# A nanobody against a LexA-type DNA-binding domain, swap by swap

The target was a LexA repressor DNA-binding domain-containing protein from Alphaproteobacteria: MNQKSGAARSPIVHSFTEKQGQYLAFIYAYSRLFRRPPAEADMQRHFQVSPPSVHQMVLTLERAGMIRRQPGVARSIELLVAPQDLPILE

The starting binder was a nanobody: EVQLVESGGGLVQPGGSLTLSCAASGFTISSNDMAWYRQAPGKKRELVAYIWYTGFTLYMKSVKGRFTISRDNAKNSVYLQMNSLRAEDTAVYYCAADVRSTGRAYWGQGTLVTVSS

Folding the sequences together gives this model.
């Protein structure tokens, strides 16, 4: 496997922590039912965590290539992980 | 026509249990994602539980360990078992479906759950 130091994190990206997986699953579920991405406040309420904690998780998911977003634009999160790759598998 | 009909709401004391049911028609639940949402007066609608067609589940933090979403494909129905109920669980509960064949989300009319001593 030919990897740069940054690219050597591919197995880590595919090995979601339970918490990361729950955020991705929530973003998927919310977006499908409400026809728009969640705002960070929606995640704060759902997970009962502070605004900085949600923002840090959003940045982490973005750096890992699992989402993209427009900084400063609410409800701009886009999932980059296919539904079959979400932690909805057995 | 896609329809979702909730039932099982009512008045219950704190610490009690209720089972909500959602009968689906116009599509097969086994191939689709199903969910329960709730809305308390003056509050935004919030996701309570979601079940993917694969059987994977997601719960909001405050209900995890107390509520269980499940489905019965033979009855084309989805359930929410609610245990250890608290006053903050008082809300109208809605069944929802993400129906892949139509690309649309569908919502029931809701069933009221009141948790009061």
């Amino acid at each position: 496997m030919n990897q740069k130091s940054g690219a050597a994190r591919s197995p880590i990206v595919h090995s979601f922590t339970e918490k990361q997986g729950q955020y991705l699953a929530f973003i998927y579920a919310y977006s499908r039912l409400f026809r728009r991405p969640p705002a960070e406040a929606d995640m704060q309420r759902h997970f009962q965590v502070s605004p900085p904690s949600v923002h840090q998780m959003v940045l982490t998911l973005e750096r890992a290539g699992m989402i993209r977003r427009q900084p400063g634009v609410a409800r701009s999160i886009e999932l980059l992980v296919a539904p079959q790759d979400l932690p909805i598998l057995e | 026509e896609v329809q979702l009909v909730e039932s099982g709401g009512g008045l219950v004391q704190p610490g009690g249990s209720l089972t909500l049911s959602c009968a689906a028609s116009g599509f097969t639940i086994s191939s689709n994602d199903m969910a329960w949402y709730r809305q308390a007066p003056g509050k935004k609608r919030e996701l309570v539980a979601y079940i993917w067609y694969t059987g994977f589940t997601l719960y909001m933090k405050s209900v995890k360990g107390r509520f269980t979403i499940s489905r019965d494909n033979a009855k084309n129905s989805v359930y929410l078992q609610m245990n250890s109920l608290r006053a903050e669980d008082t809300a109208v509960y809605y069944c929802a479906a993400d129906v892949r064949s139509t690309g649309r989300a569908y919502w029931g009319q809701g069933t009221l759950v009141t948790v009061s001593s």

The site centered on a helical stretch of the target, where A25, F26, Y28, A29, L33 and F34 formed a largely hydrophobic surface beside R32. It extended to target H46 and F47, also helical, and to loop residues including R35 and I88. The nanobody met it with two binding loops, CDR2 and CDR3, and with its framework.

Residues are numbered sequentially along each chain, without an antibody numbering scheme. Every swap was made in the binder, and each trial was compared with its parent, the best design up to that point. All structures and outcomes here were computed rather than measured, so real binding may differ.

## CDR2 and the edges of the site

In trial 1, F56->D was predicted to be severely damaging. In CDR2, F56 had rested against target P87 and I88, and with aspartate there the model found no reliable binding pose. A short, charged side chain is a poor cover for those nonpolar residues, and it may also have been repelled by nearby target E90.

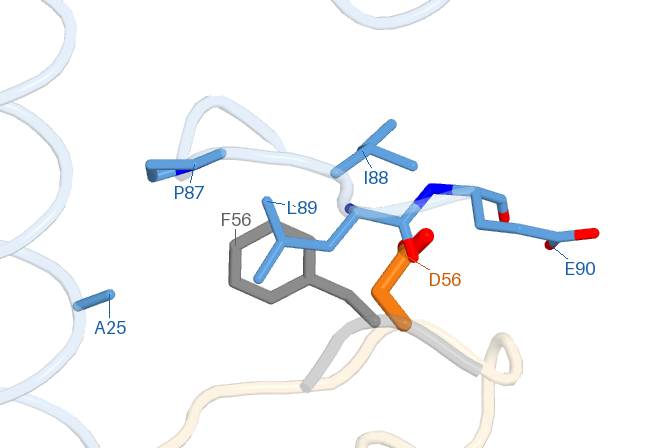
F56->D beside target P87, I88 and E90, with the old side chain in gray, the new one in orange and target residues in blue. These views use one predicted model apiece and draw its polar contacts as dashes; only those that persist from model to model count as bonds in the text.

Trial 2, Y59->T, ranked far higher and became the parent. Tyrosine and threonine both only grazed target H46. Elsewhere, binder L58 gained a contact with that histidine, while binder Y50 lost one with target L33. These small shifts do not explain so large a gain.

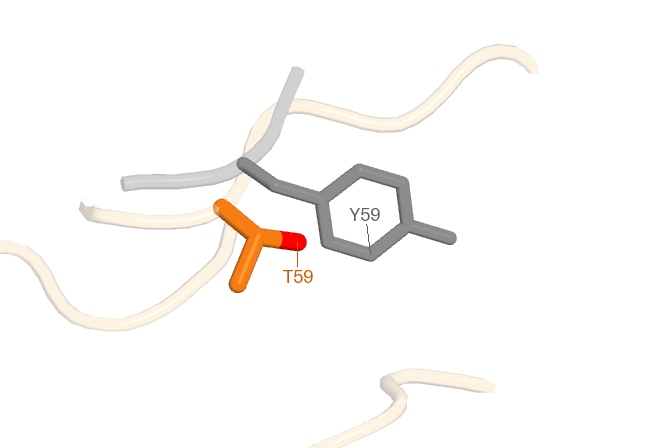
Y59->T in CDR2, with no target residue close enough to be drawn.

## CDR2 and CDR3 along the helix

Trial 3 combined F56->R, T59->Y and A105->V, and was computed to be favorable. All three were carried forward, returning position 59 to tyrosine. R56 lay against target I88 as the phenylalanine had, probably using its long hydrocarbon stem. In CDR3, V105 kept alanine's contact with target L33 and added a backbone hydrogen bond to target R35.

Nearby, binder L47 now reached target A29 and L33, and binder Y50 regained L33, while binder A96 and D98 packed less closely against target L33 and R32, respectively. Valine's extra methyl groups may have suited this hydrophobic patch, but no swap can be credited alone.

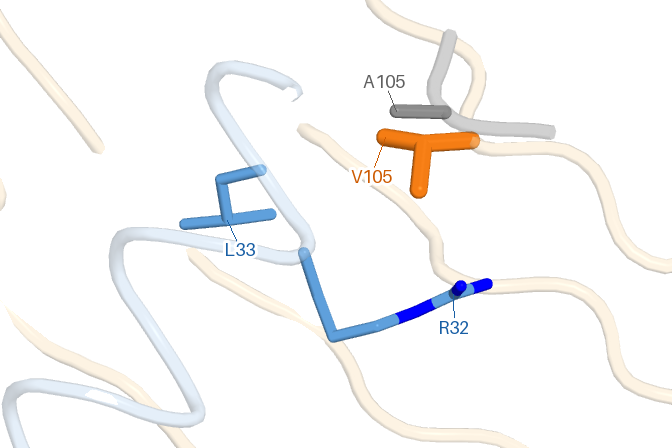
A105->V beside target R32 and L33.

With Y50->W, W52->I and A96->I, trial 4 ranked far lower and was dropped. In the parent, Y50 covered target A29 and L33, W52 spanned target A25, Y28, A29 and I88, and A96 just brushed target L33. The variant could not be placed with confidence. All the replacements were hydrophobic, which suggests that shape mattered as well as greasiness.

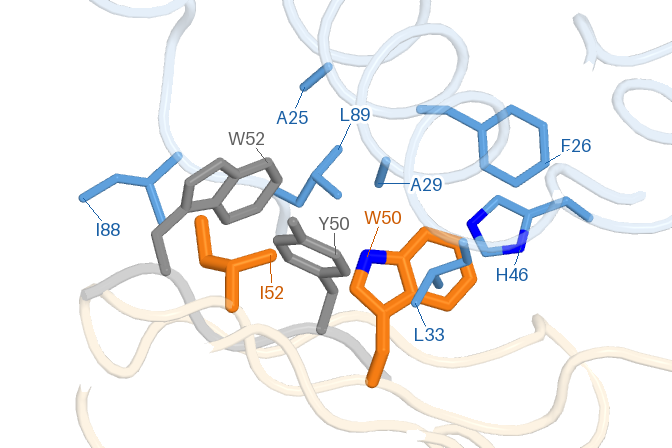
Y50->W and W52->I among target A25, F26, A29, L33 and I88.

Trial 5 made W52->A, T54->E and R56->D, and the result was much less likely to bind, by the model. No convincing complex formed. Alanine removed the ring that bridged the target's helix and I88, and aspartate repeated the residue tried in trial 1. Either could account for the loss, although binder T54, which had no consistent contact, also became acidic.

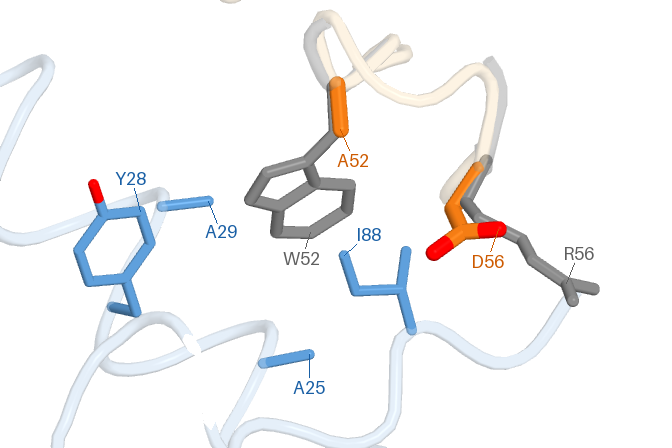
W52->A and R56->D laid onto the parent's pose, near target A25, Y28, A29 and I88.

R56->K, in trial 6, was predicted to be tolerated, ranking about level with the parent, which stayed. Lysine preserved the contact with target I88 and added a hydrogen bond to the backbone of target P87. That bond brought no evident benefit, so the packing shared by the two long side chains may have mattered more.

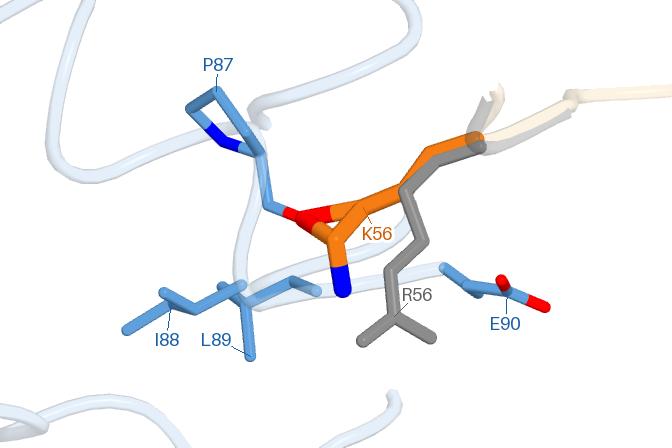
R56->K next to target P87, I88, L89 and E90.

Trial 7 brought together W52->M, R56->I and L58->F, and was computed to be highly unfavorable. Binder L58 had sat against target A25 and F26, with W52 also on A25 and both W52 and R56 on target I88. Reshaping these neighboring contacts at once left no dependable pose, and the trial could not separate their effects.

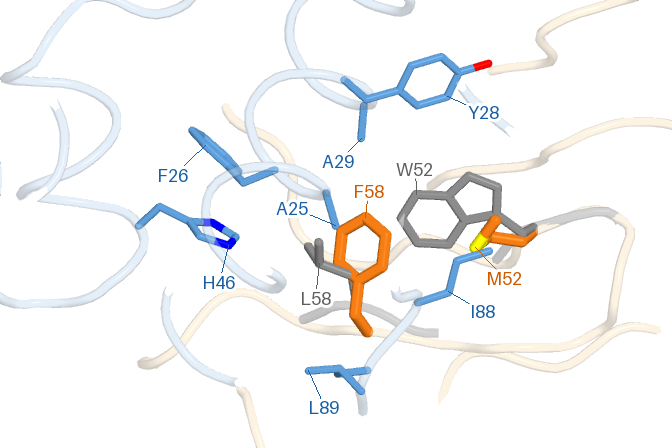
L58->F and W52->M laid onto the parent's pose, by target A25, F26, Y28, A29 and I88.

## Around target R32 and L33

The design in trial 8, carrying W52->S, V99->I and V105->I, was expected to be a much weaker binder. Its position on the target was uncertain. Small, polar serine could hardly replace tryptophan's broad surface, and isoleucine added bulk where V105 met target L33. Binder V99 had no steady partner, making that swap the least likely cause.

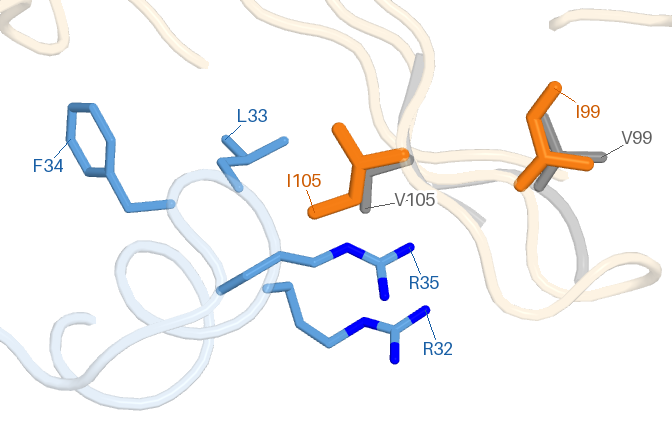
V105->I and V99->I with target R32, L33, F34 and R35.

Trial 9 changed only A96->V and ranked far lower. This CDR3 alanine had made just a glancing contact with target L33, yet valine left the model without a trustworthy complex. The contacts do not explain it, though a branched side chain may have crowded the base of the loop. Similar crowding could have contributed in trial 4.

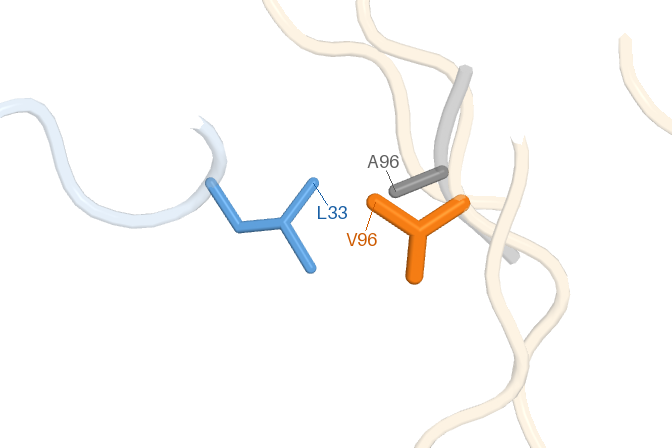
A96->V beside target L33.

In trial 10, R56->H, T57->S and D98->H were together predicted to be very damaging. Binder D98 had formed a salt bridge with target R32, R56 had leaned on target I88, and T57 had skimmed target L89 and E90. No reliable pose remained. Losing the charge pair is a plausible cause, but it was not tested separately.

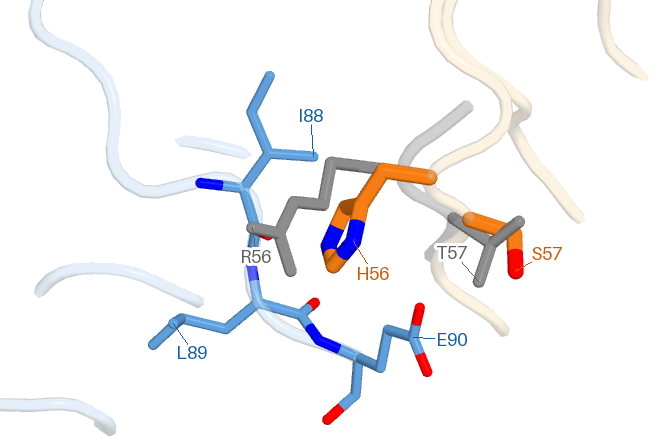
R56->H and T57->S laid onto the parent's pose, near target I88, L89 and E90.

By the model, Y50->W, Y59->D and V105->T made the nanobody far less likely to bind in trial 11. It could not be docked with any certainty. Tryptophan enlarged the ring over target A29 and L33, threonine brought a hydroxyl toward the same leucine, and aspartate added charge near target H46. Any of these might have disturbed the fit.

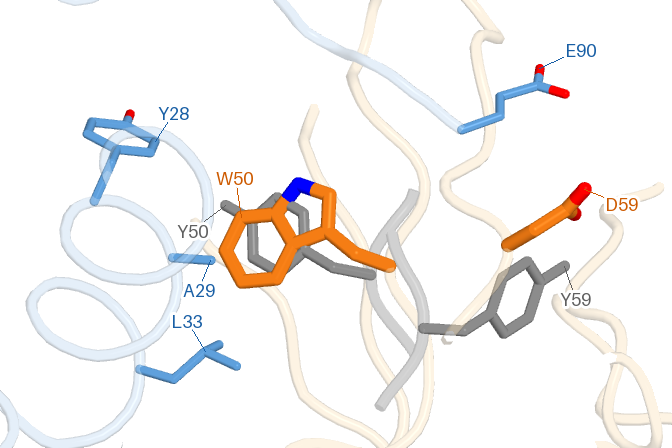
Y50->W and Y59->D laid onto the parent's pose, with target Y28, A29, L33 and E90.

Trial 12 isolated V105->I, which was computed to be strongly unfavorable. Valine had nestled against target L33 while its backbone bonded to target R35. One extra carbon was enough to lose a credible pose, suggesting a tight space. This swap alone could have accounted for trial 8.

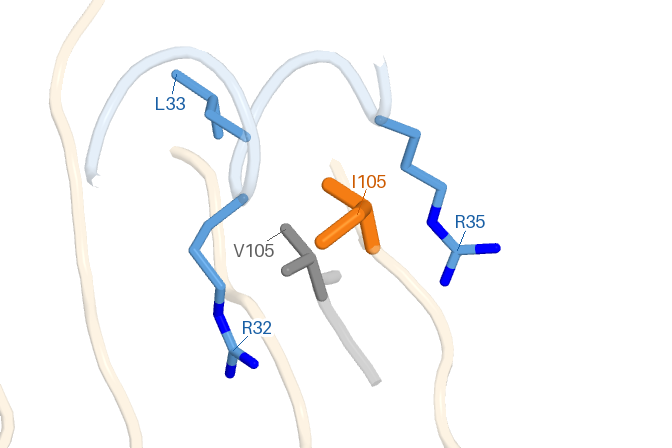
V105->I near target R32, L33 and R35.

Y59->H, D98->M and G103->Y sent trial 13 far lower in the ranking. Methionine could not reproduce the salt bridge to target R32, and tyrosine put a large ring where a flexible CDR3 glycine had lightly touched that arginine. Binder Y59 had only a marginal contact with target H46. With no clear pose to inspect, the cause stayed open.

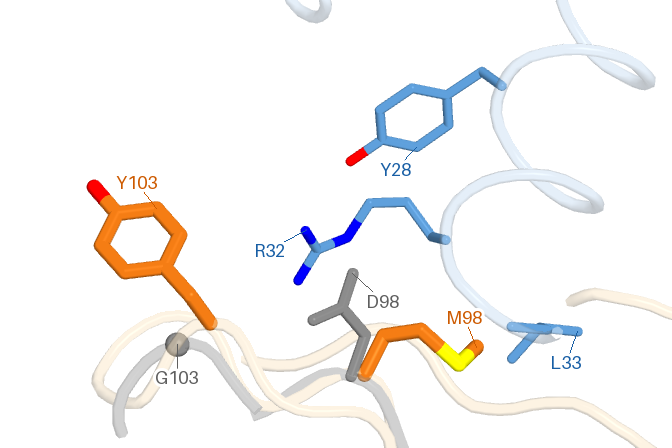
D98->M and G103->Y laid onto the parent's pose, beside target Y28, R32 and L33.

## Between the target's helix and I88

Trial 14, with Y50->V, R56->Y and V105->Q, was expected to give a far weaker binder. The model settled on no firm arrangement. Valine shortened the side chain covering target A29 and L33, while glutamine put a longer, polar group by that leucine. Both seem poor matches, so the effect of tyrosine beside target I88 could not be read.

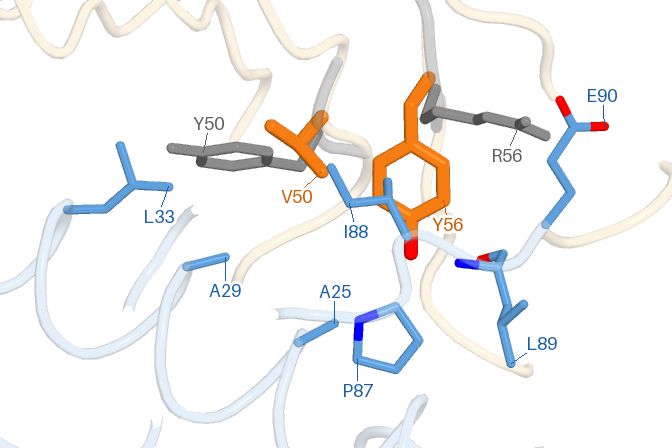
R56->Y and Y50->V laid onto the parent's pose, near target A29, L33, P87 and I88.

On its own in trial 15, W52->M was predicted to be severely damaging. Tryptophan had joined target A25, Y28 and A29 to I88, and methionine gave no convincing pose. Although hydrophobic, its thin, flexible chain probably could not fill the space of a flat double ring.

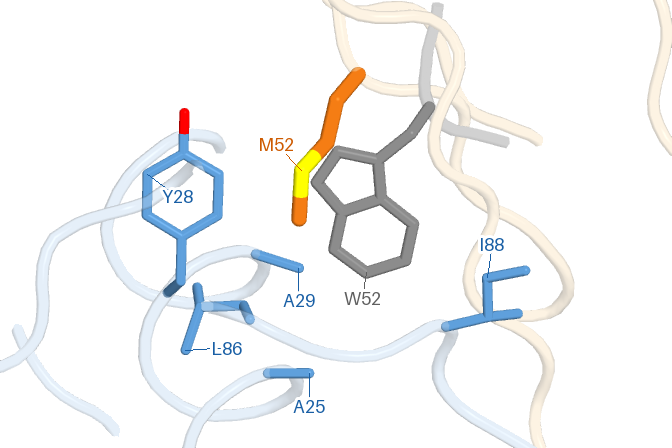
W52->M among target A25, Y28, A29 and I88.

Trial 16 tried W52->Y, which also ranked far lower. Keeping an aromatic ring for the same patch did not preserve a reliable complex. The fit apparently depended on tryptophan's particular size and shape, consistent with every other replacement at this position.

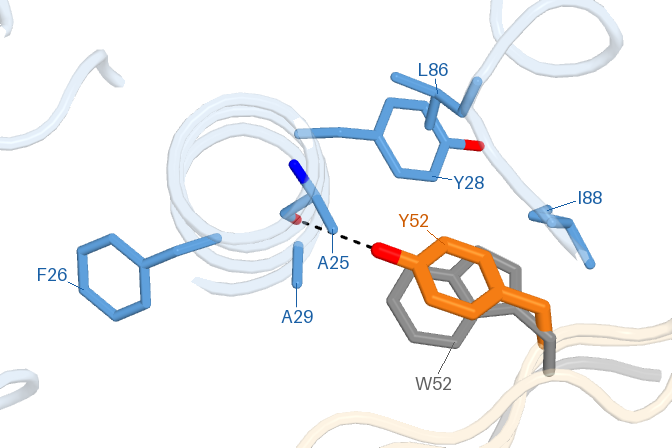
W52->Y among target A25, F26, Y28, A29 and I88.

In trial 17, N32->D, R56->L and V99->I were predicted to be tolerated, with little change in rank, and the parent was kept. Binder positions 32, in CDR1, and 99 had no consistent target contact before or after. L56 still met target I88, suggesting that a positive charge was not essential there. Binder Y37 and A96 gained contact with target L33 as binder L47 lost it, and binder K64 reached target E90.

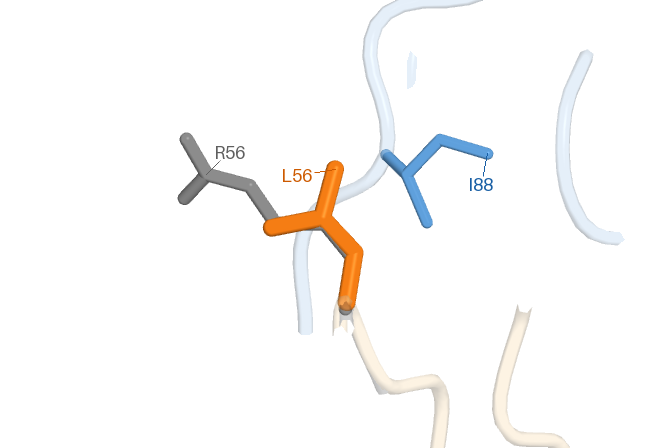
R56->L beside target I88.

## The whole interface

The best design came from trial 3: EVQLVESGGGLVQPGGSLTLSCAASGFTISSNDMAWYRQAPGKKRELVAYIWYTGRTLYMKSVKGRFTISRDNAKNSVYLQMNSLRAEDTAVYYCAADVRSTGRVYWGQGTLVTVSS

It differed from the start only by F56->R and A105->V, yet ranked far higher. Its interface was predicted with moderate confidence.

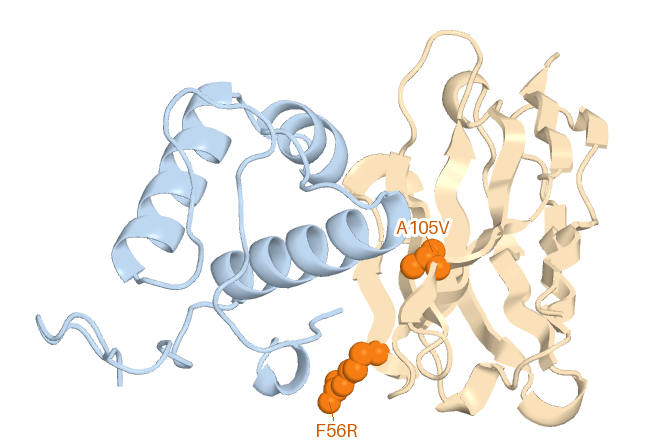
The final complex, with the target in pale blue, the binder in pale orange and the changed side chains, R56 and V105, as orange spheres.

The predictions favored a closely fitted hydrophobic cover for the target's helix. The clearest preference was for tryptophan at binder position 52, bridging the helix and target I88. Position 56 accepted arginine, lysine or leucine, each offering a hydrocarbon stretch to I88. Near target L33, small side chains were preferred, with alanine at 96 and valine at 105.

The best design also kept binder Y50 and L58 on the helix and D98 paired with target R32, though these were changed only in combinations. Its framework contacts went untested: L47 on the helix, Y37 and R45 on target F34, W107 on target R35, and M60 and K61 around target H46.

The predictions argued against replacing W52, even with tyrosine, against aspartate at 56, and against adding bulk to A96 or V105.